# Nanobody swaps against a bacterial DUF5678 domain-containing protein

Target, a DUF5678 domain-containing protein: MGKKLTWEDMKKNYPDEWLLIADFELDSSGHVVSGVVERHSKEKGDVYRLPALGRSSAFRYTGESDF

Starting nanobody, numbered sequentially along the chain: QVQLQESGGGLVQPGGSLRLSCAASGLTFNNYVIGWFRQAPGKEREFVAMIFWDDGLADYADSVKGRFTISRDNGKNTVYLQMDSLKPEDTAVYYCAAKPADFLPFYDPKEYSSWGQGTQVTVSS

Structure prediction before any mutation:
């Protein structure tokens, strides 16, 4: 089980990647505040495909604009 | 609100083909996954295929890989399931369903909130 990261740390560690995030916390708008990054890849399919994971996970992309 | 309606079901002989359509409305601003599921009498609803509305990336249940093809036409707000080399085991009511792409899992029918009414596919010799 990996280390819990904030969303900002996720963006710094995994720029422009798709993430699968377990043990996540959301803000009132549904954005991920923190969680454990279980998978990451620049290739979307490498992240979401039939995994061995037995729990709900958030699926997010870190390449958002700063505007 | 996402609304879905299937069409294209019918009776076909083994080895035949059918193309199902799923007309969708309400896909205006969210990332969605559109899935096809099927349910045979006395069995639970099972995953068949899924597609991301945004980029068209798709996946399939092992039992239909190489025989079924999911596609979408964003201009017509429609998802298609092309079913080739049909077998009696494919006999079922086929449903299309939609969910936001923001959370896994994508293969579990219990996670889908928007469903069509279903279309019957019967493969009989």
């Amino acid at each position: 089980m990996g280390k819990k990261l904030t969303w900002e740390d996720m963006k710094k560690n995994y720029p422009d990647e798709w993430l699968l995030i377990a043990d996540f916390e959301l803000d009132s708008s549904g954005h991920v505040v923190s969680g454990v990054v279980e998978r990451h890849s620049k290739e979307k399919g490498d992240v979401y495909r039939l995994p061995a994971l037995g729990r709900s996970s958030a699926f997010r992309y870190t390449g958002e604009s700063d505007f | 609100q996402v609304q879905l309606q299937e069409s294209g079901g019918g009776l076909v002989q083994p080895g035949g083909s059918l193309r199902l359509s799923c007309a969708a409305s309400g896909l205006t601003f969210n990332n969605y996954v559109i899935g096809w599921f099927r349910q045979a009498p006395g069995k639970e609803r099972e995953f068949v295929a899924m597609i991301f509305w945004d980029d068209g990336l798709a996946d399939y249940a092992d039992s239909v890989k190489g025989r079924f093809t999911i596609s979408r036409d964003n201009g017509k707000n429609t998802v298609y399931l092309q079913m080739d080399s049909l077998k009696p085991e494919d006999t079922a009511v086929y449903y299309c369903a939609a969910k936001p792409a923001d959370f896994l899992p994508f293969y579990d029918p219990k996670e889908y909130s928007s469903w069509g009414q279903g279309t019957q596919v019967t493969v009989s010799s």

All structures here are computer models, and the binding outcomes are predicted from them rather than measured.

## CDR loops near the target's Phe24 and Arg49

The first mutant swaps the binder's Val33 to Ile and Phe103 to Tyr, and is predicted to be harmless. Position 33, in CDR1, makes no lasting contact with either side chain. In CDR3, Tyr103 lies against the target's Phe24 and Ala58 just as Phe did, so the ring seems to do the work and the hydroxyl to add little. The starting design remains the current lead.

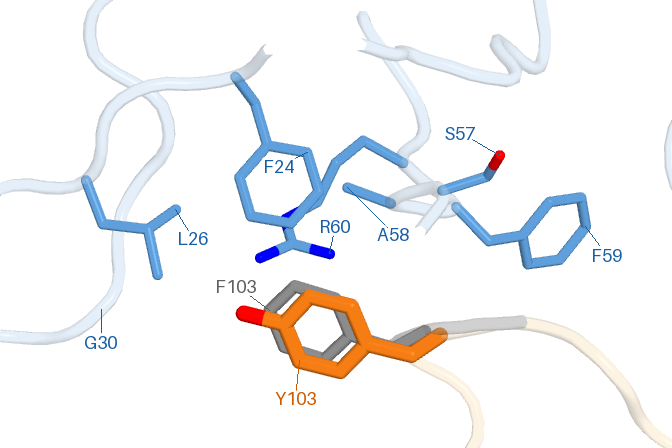
Phe103 to Tyr near the target's Phe24, Leu26 and Ala58, with the old side chain gray, the new one orange and target residues blue. These views use one predicted model apiece and draw its polar contacts as dashes; some don't hold up in repeat predictions, and the text doesn't count them.

Swapping the binder's Ala58 to Asp, in CDR2, is predicted to be helpful. Alanine only grazes the target's Tyr48 and Arg49, whereas Asp58 hydrogen-bonds to both through its backbone and forms a salt bridge with Arg49. The binder's Asp59 gives up its own bridge to that arginine, while its Tyr107 gains a hydrogen bond to the Tyr48 backbone. The benefit probably comes from this reorganized polar network. This mutant becomes the current lead.

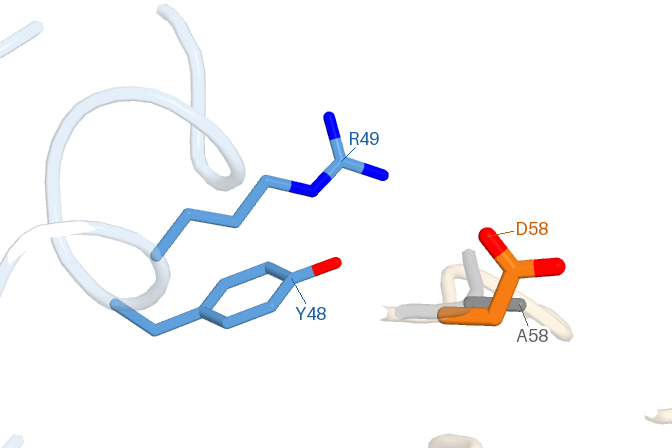
Ala58 to Asp in the binder, beside the target's Tyr48 and Arg49.

## CDR3 and CDR2 around the target's Leu20 and Tyr48

Pro105 to Val, in CDR3, is predicted to be very harmful. The proline merely brushes the target's Ser56, yet without it the model cannot place the binder reliably. Contacts do not explain this; proline's restricted backbone may hold the loop in shape. The current lead keeps Pro105.

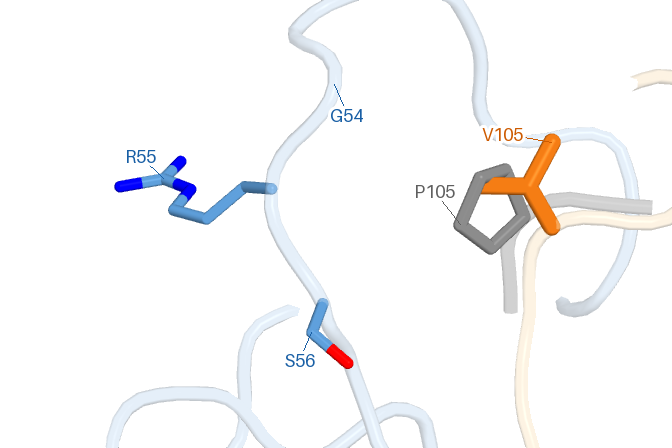
Pro105 to Val, near the target's Gly54, Arg55 and Ser56.

Together, Phe52 to Gln, Asp58 to Leu and Leu104 to Met are predicted to be harmless. Gln52 keeps the target's Tyr48 but loses Lys44 and Phe59, and Leu58 forfeits the bonds to Tyr48 and Arg49. Met104 stays against the target's Leu20, trades Phe59 for Ala52 and preserves a backbone hydrogen bond with Ser57. The binder shifts, and new contacts, including a salt bridge from its Asp102 to the target's Arg60, may offset the losses. The current lead is unchanged.

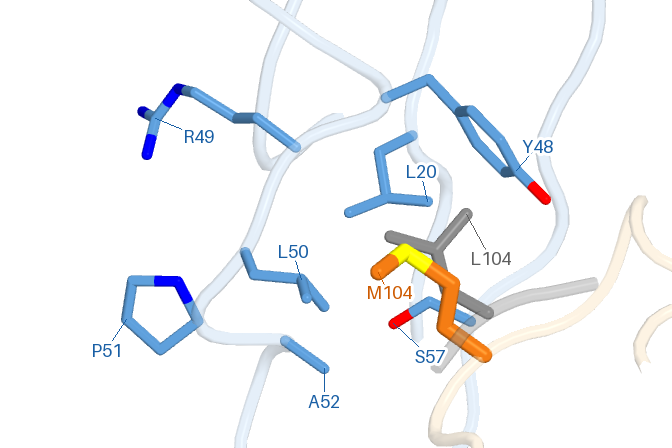
Leu104 to Met, among the target's Leu20, Tyr48, Ala52 and Ser57.

The combination of Asp58 to Glu, Leu104 to Arg and Pro105 to Asn is predicted to be severely harmful, leaving no dependable model of the complex. Arginine brings a charge to a side chain that sat against the target's nonpolar Leu20 and Phe59. Losing the proline could suffice, however, so the other swaps cannot be judged. None is kept.

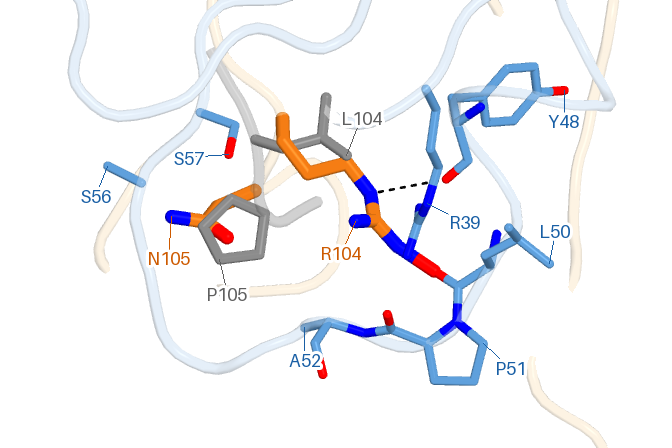
Leu104 to Arg and Pro105 to Asn, near the target's Tyr48, Ala52, Ser56 and Ser57.

Phe103 to Met with Leu104 to Ile is predicted to be harmful. Met103 retains the target's Phe24 and Ala58 and reaches Ser56 and Ser57, but lets go of Leu26. Ile104 adds the target's Tyr48 to leucine's partners. Although contacts are gained, a flexible chain in place of a ring, or branching next to the backbone, may fit less well. The current lead stands.

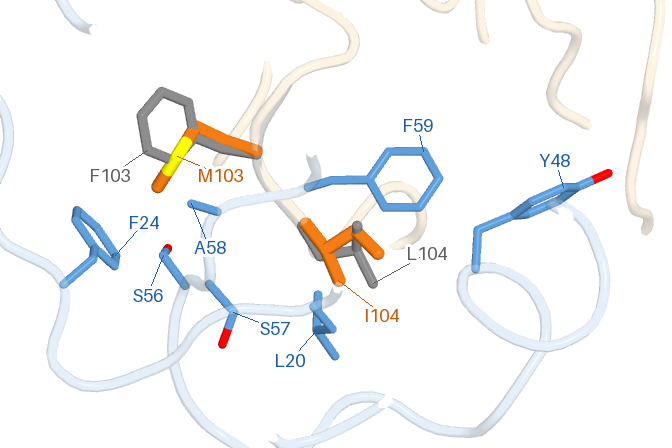
Leu104 to Ile and Phe103 to Met, with the target's Leu20, Phe24, Tyr48 and Phe59.

A mutant carrying Phe52 to His, Asp59 to Thr and Leu104 to Tyr is predicted to be harmful. His52 hydrogen-bonds to the target's Tyr48 but loses Phe59, and Thr59 hydrogen-bonds to Arg49. Tyr104 rests against the target's Leu20, Tyr48 and Ser57, also leaving Phe59. Meanwhile the binder's Asp58 loses its salt bridge and its bond to Tyr48. The new bonds apparently fail to repay these losses, and all three swaps are dropped.

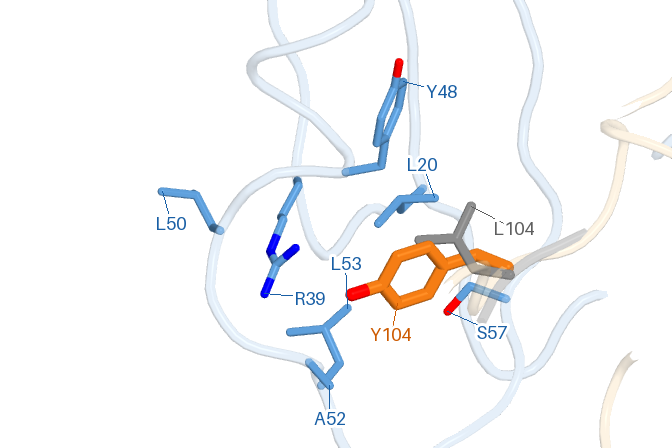
Leu104 to Tyr, among the target's Leu20, Arg39, Tyr48 and Ser57.

Pairing Asp102 to Tyr with Leu104 to Phe is predicted to be helpful. Position 102 bonds through its backbone to the target's Phe59 and Arg60 both before and after. Phe104 keeps the target's Leu20 and the Ser57 bond, and exchanges Phe59 for Tyr48, Pro51 and Ala52, while the binder's Pro105 settles against Ala52. A flat ring plausibly fills this largely nonpolar site better, though either swap could contribute. Both enter the current lead.

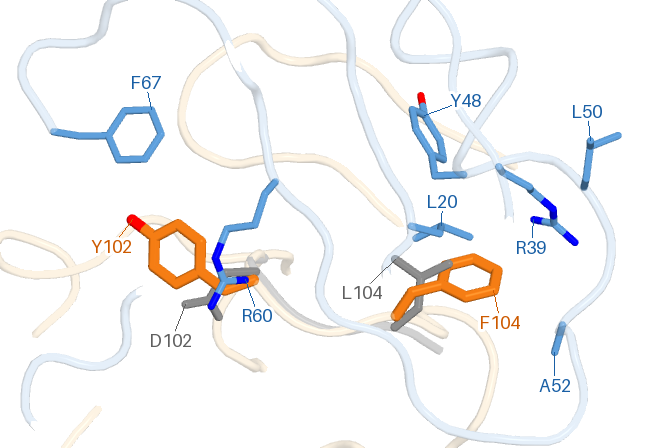
Leu104 to Phe and Asp102 to Tyr, with the target's Leu20, Tyr48, Ala52, Arg60 and Phe67.

On its own, Phe104 to Ile is predicted to be harmful. Isoleucine touches the target's Leu20, Ser57 and Phe59, but not Tyr48, Pro51 or Ala52. The binder also loses the Asp58 salt bridge and the Pro105 contact with Ala52. This suggests that size and shape matter here as well as hydrophobicity. The current lead retains Phe104.

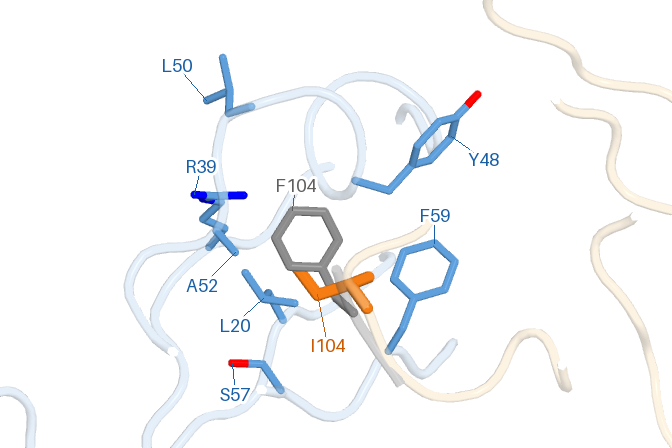
Phe104 to Ile, among the target's Leu20, Tyr48, Ala52 and Phe59.

## CDR1 and the CDR3 loop

Three swaps, Phe29 to Asp, Lys99 to Arg and Tyr107 to His, are jointly predicted to be helpful. Positions 29 and 99 have no persistent target contact before or after, and His107 lacks even tyrosine's light touch on the target's Tyr48 and Leu50. The binder's Asn31, in CDR1, newly meets the target's Phe67, but the contacts offer no clear explanation. All three are carried into the current lead.

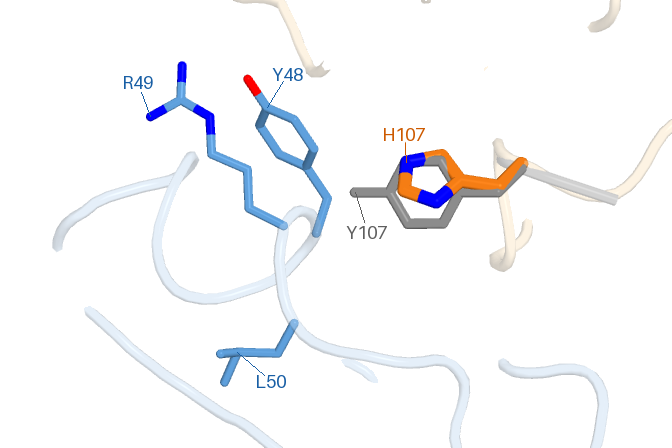
Tyr107 to His, near the target's Tyr48, Arg49 and Leu50.

Phe103 to Met plus Pro105 to Ile is predicted to be very harmful, and the binder's position becomes uncertain. The swaps remove a ring from the target's Phe24, Leu26 and Ala58 and the proline from beside Ala52. Since an earlier mutant with Met103 still docks, the proline is the likelier cause. The current lead stays.

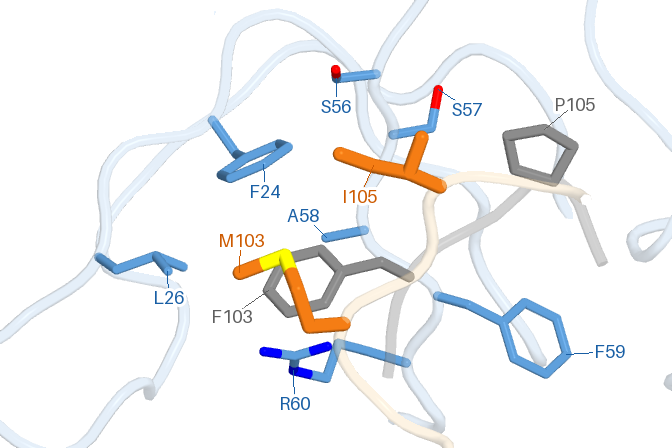
Phe103 to Met and Pro105 to Ile, near the target's Phe24, Leu26, Ser56 and Ala58.

Combining Asn31 to Phe with Phe106 to Arg is predicted to be strongly harmful. Phe31 contacts the target's Trp18, Phe59 and Phe67, but gives up asparagine's hydrogen bond to the Asp66 backbone. Arg106 leaves the target's Tyr48 and Phe59, where phenylalanine sat, and bonds to the Gly54 backbone instead. Vacating that aromatic patch is a plausible cost, though the swaps are not separated. Neither is kept.

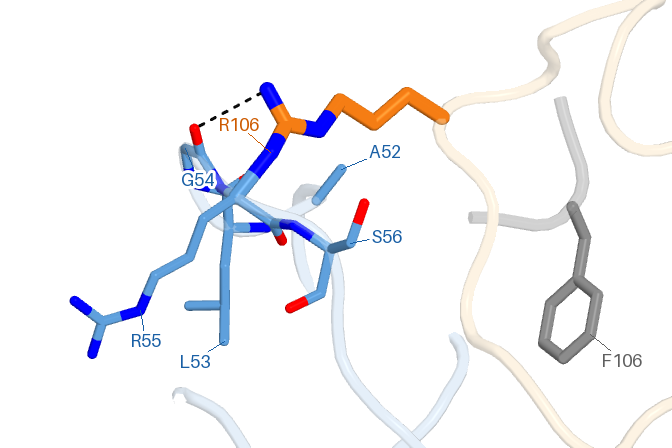
Phe106 to Arg near the target's Ala52, Gly54 and Arg55, with the old binder laid onto the new pose.

## CDR2 position 57 and the middle of CDR3

Leu57 to Arg with Pro105 to Ser is predicted to be very harmful, yielding no trustworthy binding arrangement. The binder's Leu57 lies against the target's Lys44 and Tyr48, where another positive charge could be repelled, but the missing proline again clouds the interpretation. The current lead is retained.

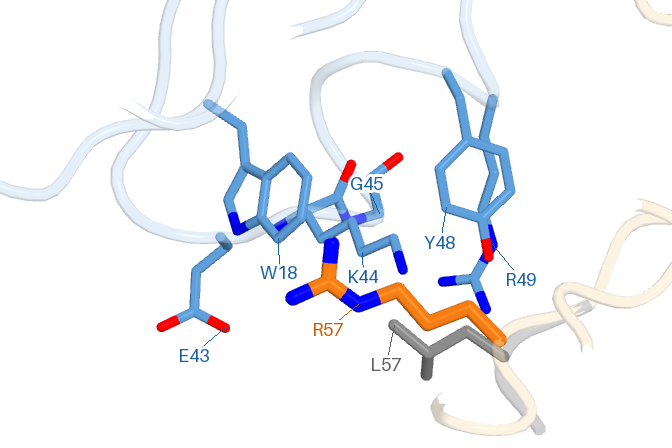
Leu57 to Arg near the target's Lys44, Tyr48 and Arg49, with the mutant laid onto the earlier design's pose.

For Tyr102 to Glu with Phe103 to Asn, the swaps are predicted to be severely harmful. Glu102 preserves the backbone bonds but loses tyrosine's contact with the target's Phe67. Asn103 only skims the surface where phenylalanine pressed against the target's Phe24, Leu26 and Ala58. Earlier leads manage with an acid at 102, which points toward the small, polar Asn103 as the larger problem. The mutant is set aside.

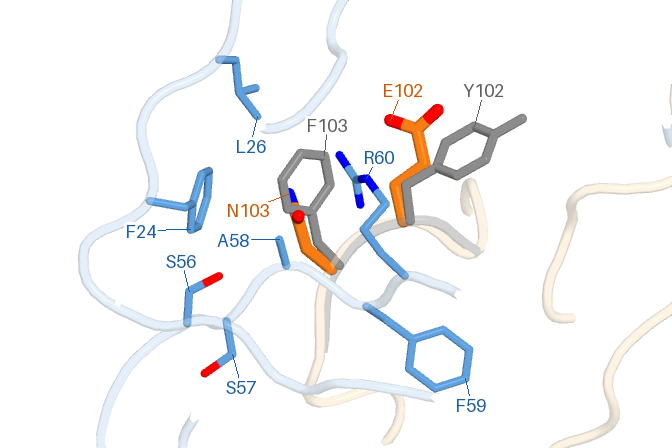
Phe103 to Asn and Tyr102 to Glu, with the target's Phe24, Leu26, Ala58 and Arg60.

Swapping Phe103 to Val and Phe104 to Arg is predicted to be very harmful. The model finds no convincing placement, even with Pro105 present. Valine may be too short to cover the target's Phe24 and Leu26, and arginine's charge may be ill suited to the site by Leu20 and Tyr48. The current lead keeps both rings.

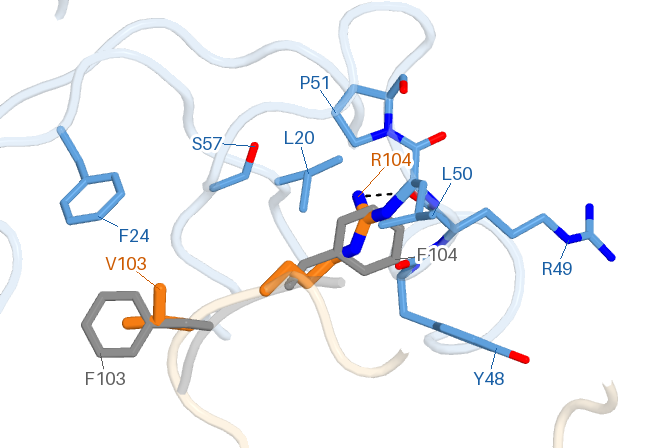
Phe104 to Arg and Phe103 to Val, near the target's Leu20, Phe24 and Tyr48.

Asn31 to Ile together with Pro105 to Tyr is predicted to be strongly harmful, again without a reliable complex. Isoleucine's side chain cannot hydrogen-bond to the target's Asp66 backbone, but the result matches every other replacement of the proline and may reflect loop shape. Neither swap is adopted.

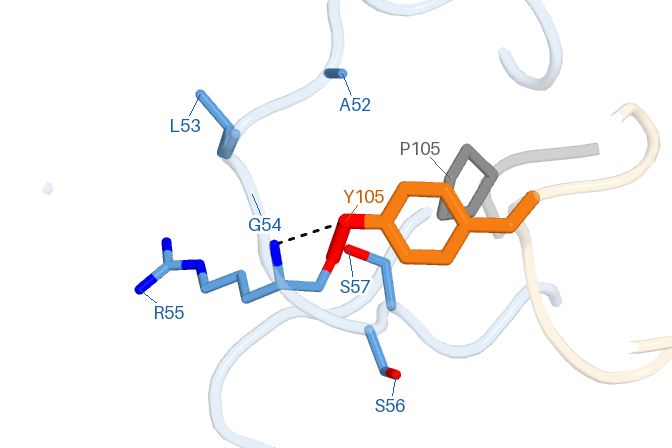
Pro105 to Tyr, near the target's Ala52, Gly54 and Ser56.

Leu57 to Tyr with Phe104 to Ile is predicted to be harmful. Tyr57 keeps the target's Lys44 and Tyr48 and adds hydrogen bonds to Glu43, Arg49 and the Gly45 backbone. The binder's Asp58 loses its bonds to the target's Tyr48 and Arg49, which its Asp59 now engages. Ile104 trades the target's Ala52 for Phe59 and is already unfavorable alone, so Tyr57 need not be at fault. The current lead holds.

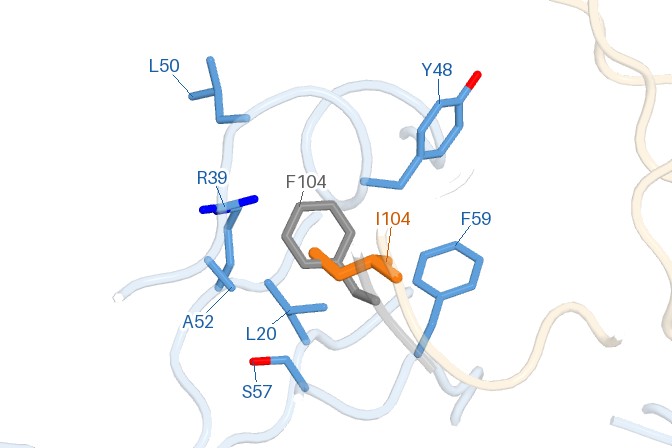
Phe104 to Ile, with the target's Leu20, Tyr48, Ala52 and Phe59.

The pair Pro100 to Ser and Phe104 to Trp is predicted to be helpful. Position 100 makes no sustained target contact either way. Trp104 keeps the target's Leu20, Tyr48, Ala52 and the Ser57 bond, extends to Arg39, Gly54 and Arg55, and hydrogen-bonds to the Tyr48 backbone. The binder's Tyr102 now leans on the target's Arg60, while Pro105 leaves Ala52. The larger ring and its NH donor offer a likely explanation, although Ser100 may alter the loop too. This mutant becomes the current lead.

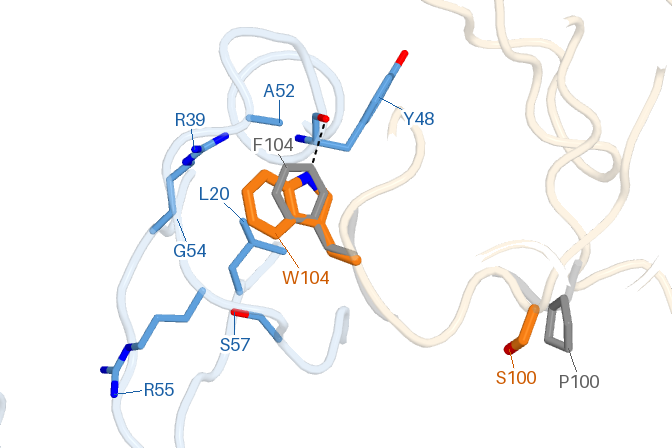
Phe104 to Trp and Pro100 to Ser, with the target's Leu20, Arg39, Tyr48, Ala52 and Arg55.

## The whole interface

The best design carries Asp29, Asp58, Arg99, Ser100, Tyr102, Trp104 and His107. It is predicted to bind far better than the starting nanobody, and its interface is modelled with confidence.

Final nanobody: QVQLQESGGGLVQPGGSLRLSCAASGLTDNNYVIGWFRQAPGKEREFVAMIFWDDGLDDYADSVKGRFTISRDNGKNTVYLQMDSLKPEDTAVYYCAARSAYFWPFHDPKEYSSWGQGTQVTVSS

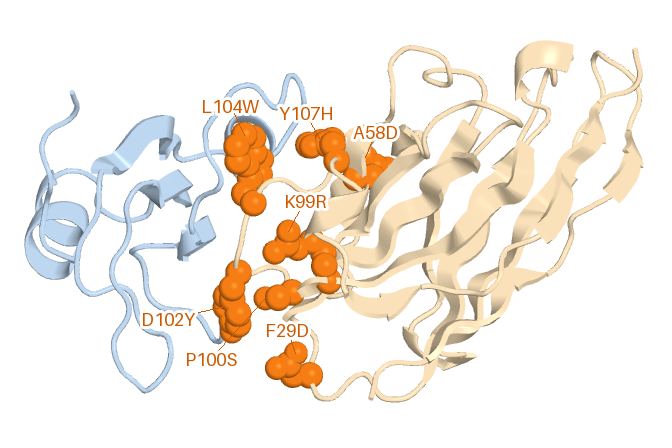
The whole final complex, with the target pale blue, the binder pale orange and side chains that differ from the start as orange spheres.

The predictions favor a CDR3 that combines backbone pairing with aromatic packing. Binder positions 102 and 104 hydrogen-bond to the backbone of the target's Phe59 and Ser57. Position 103 suits Phe or Tyr against the target's Phe24 and Ala58. Position 104 suits a large ring by the target's Leu20, Tyr48 and Ala52, with Trp in the best design, although the mutant containing Tyr104 fares worse. Tyr102 covers the target's Arg60 and Phe67, and Phe106 meets Tyr48 and Phe59.

In CDR2, the favored design sets the nonpolar Met50, Phe52 and Leu57 against the target's Tyr48. Its Asp54 and Asp55 pair with the target's Lys44, and Asp58 with Arg49, though one shifted mutant does about as well without Asp58.

Above all, the predictions favor keeping the binder's Pro105, despite its sparse contacts. They disfavor Ile at 104 and, on the weaker evidence of combined swaps, Met, Val or Asn at 103 and Arg at 104 or 106.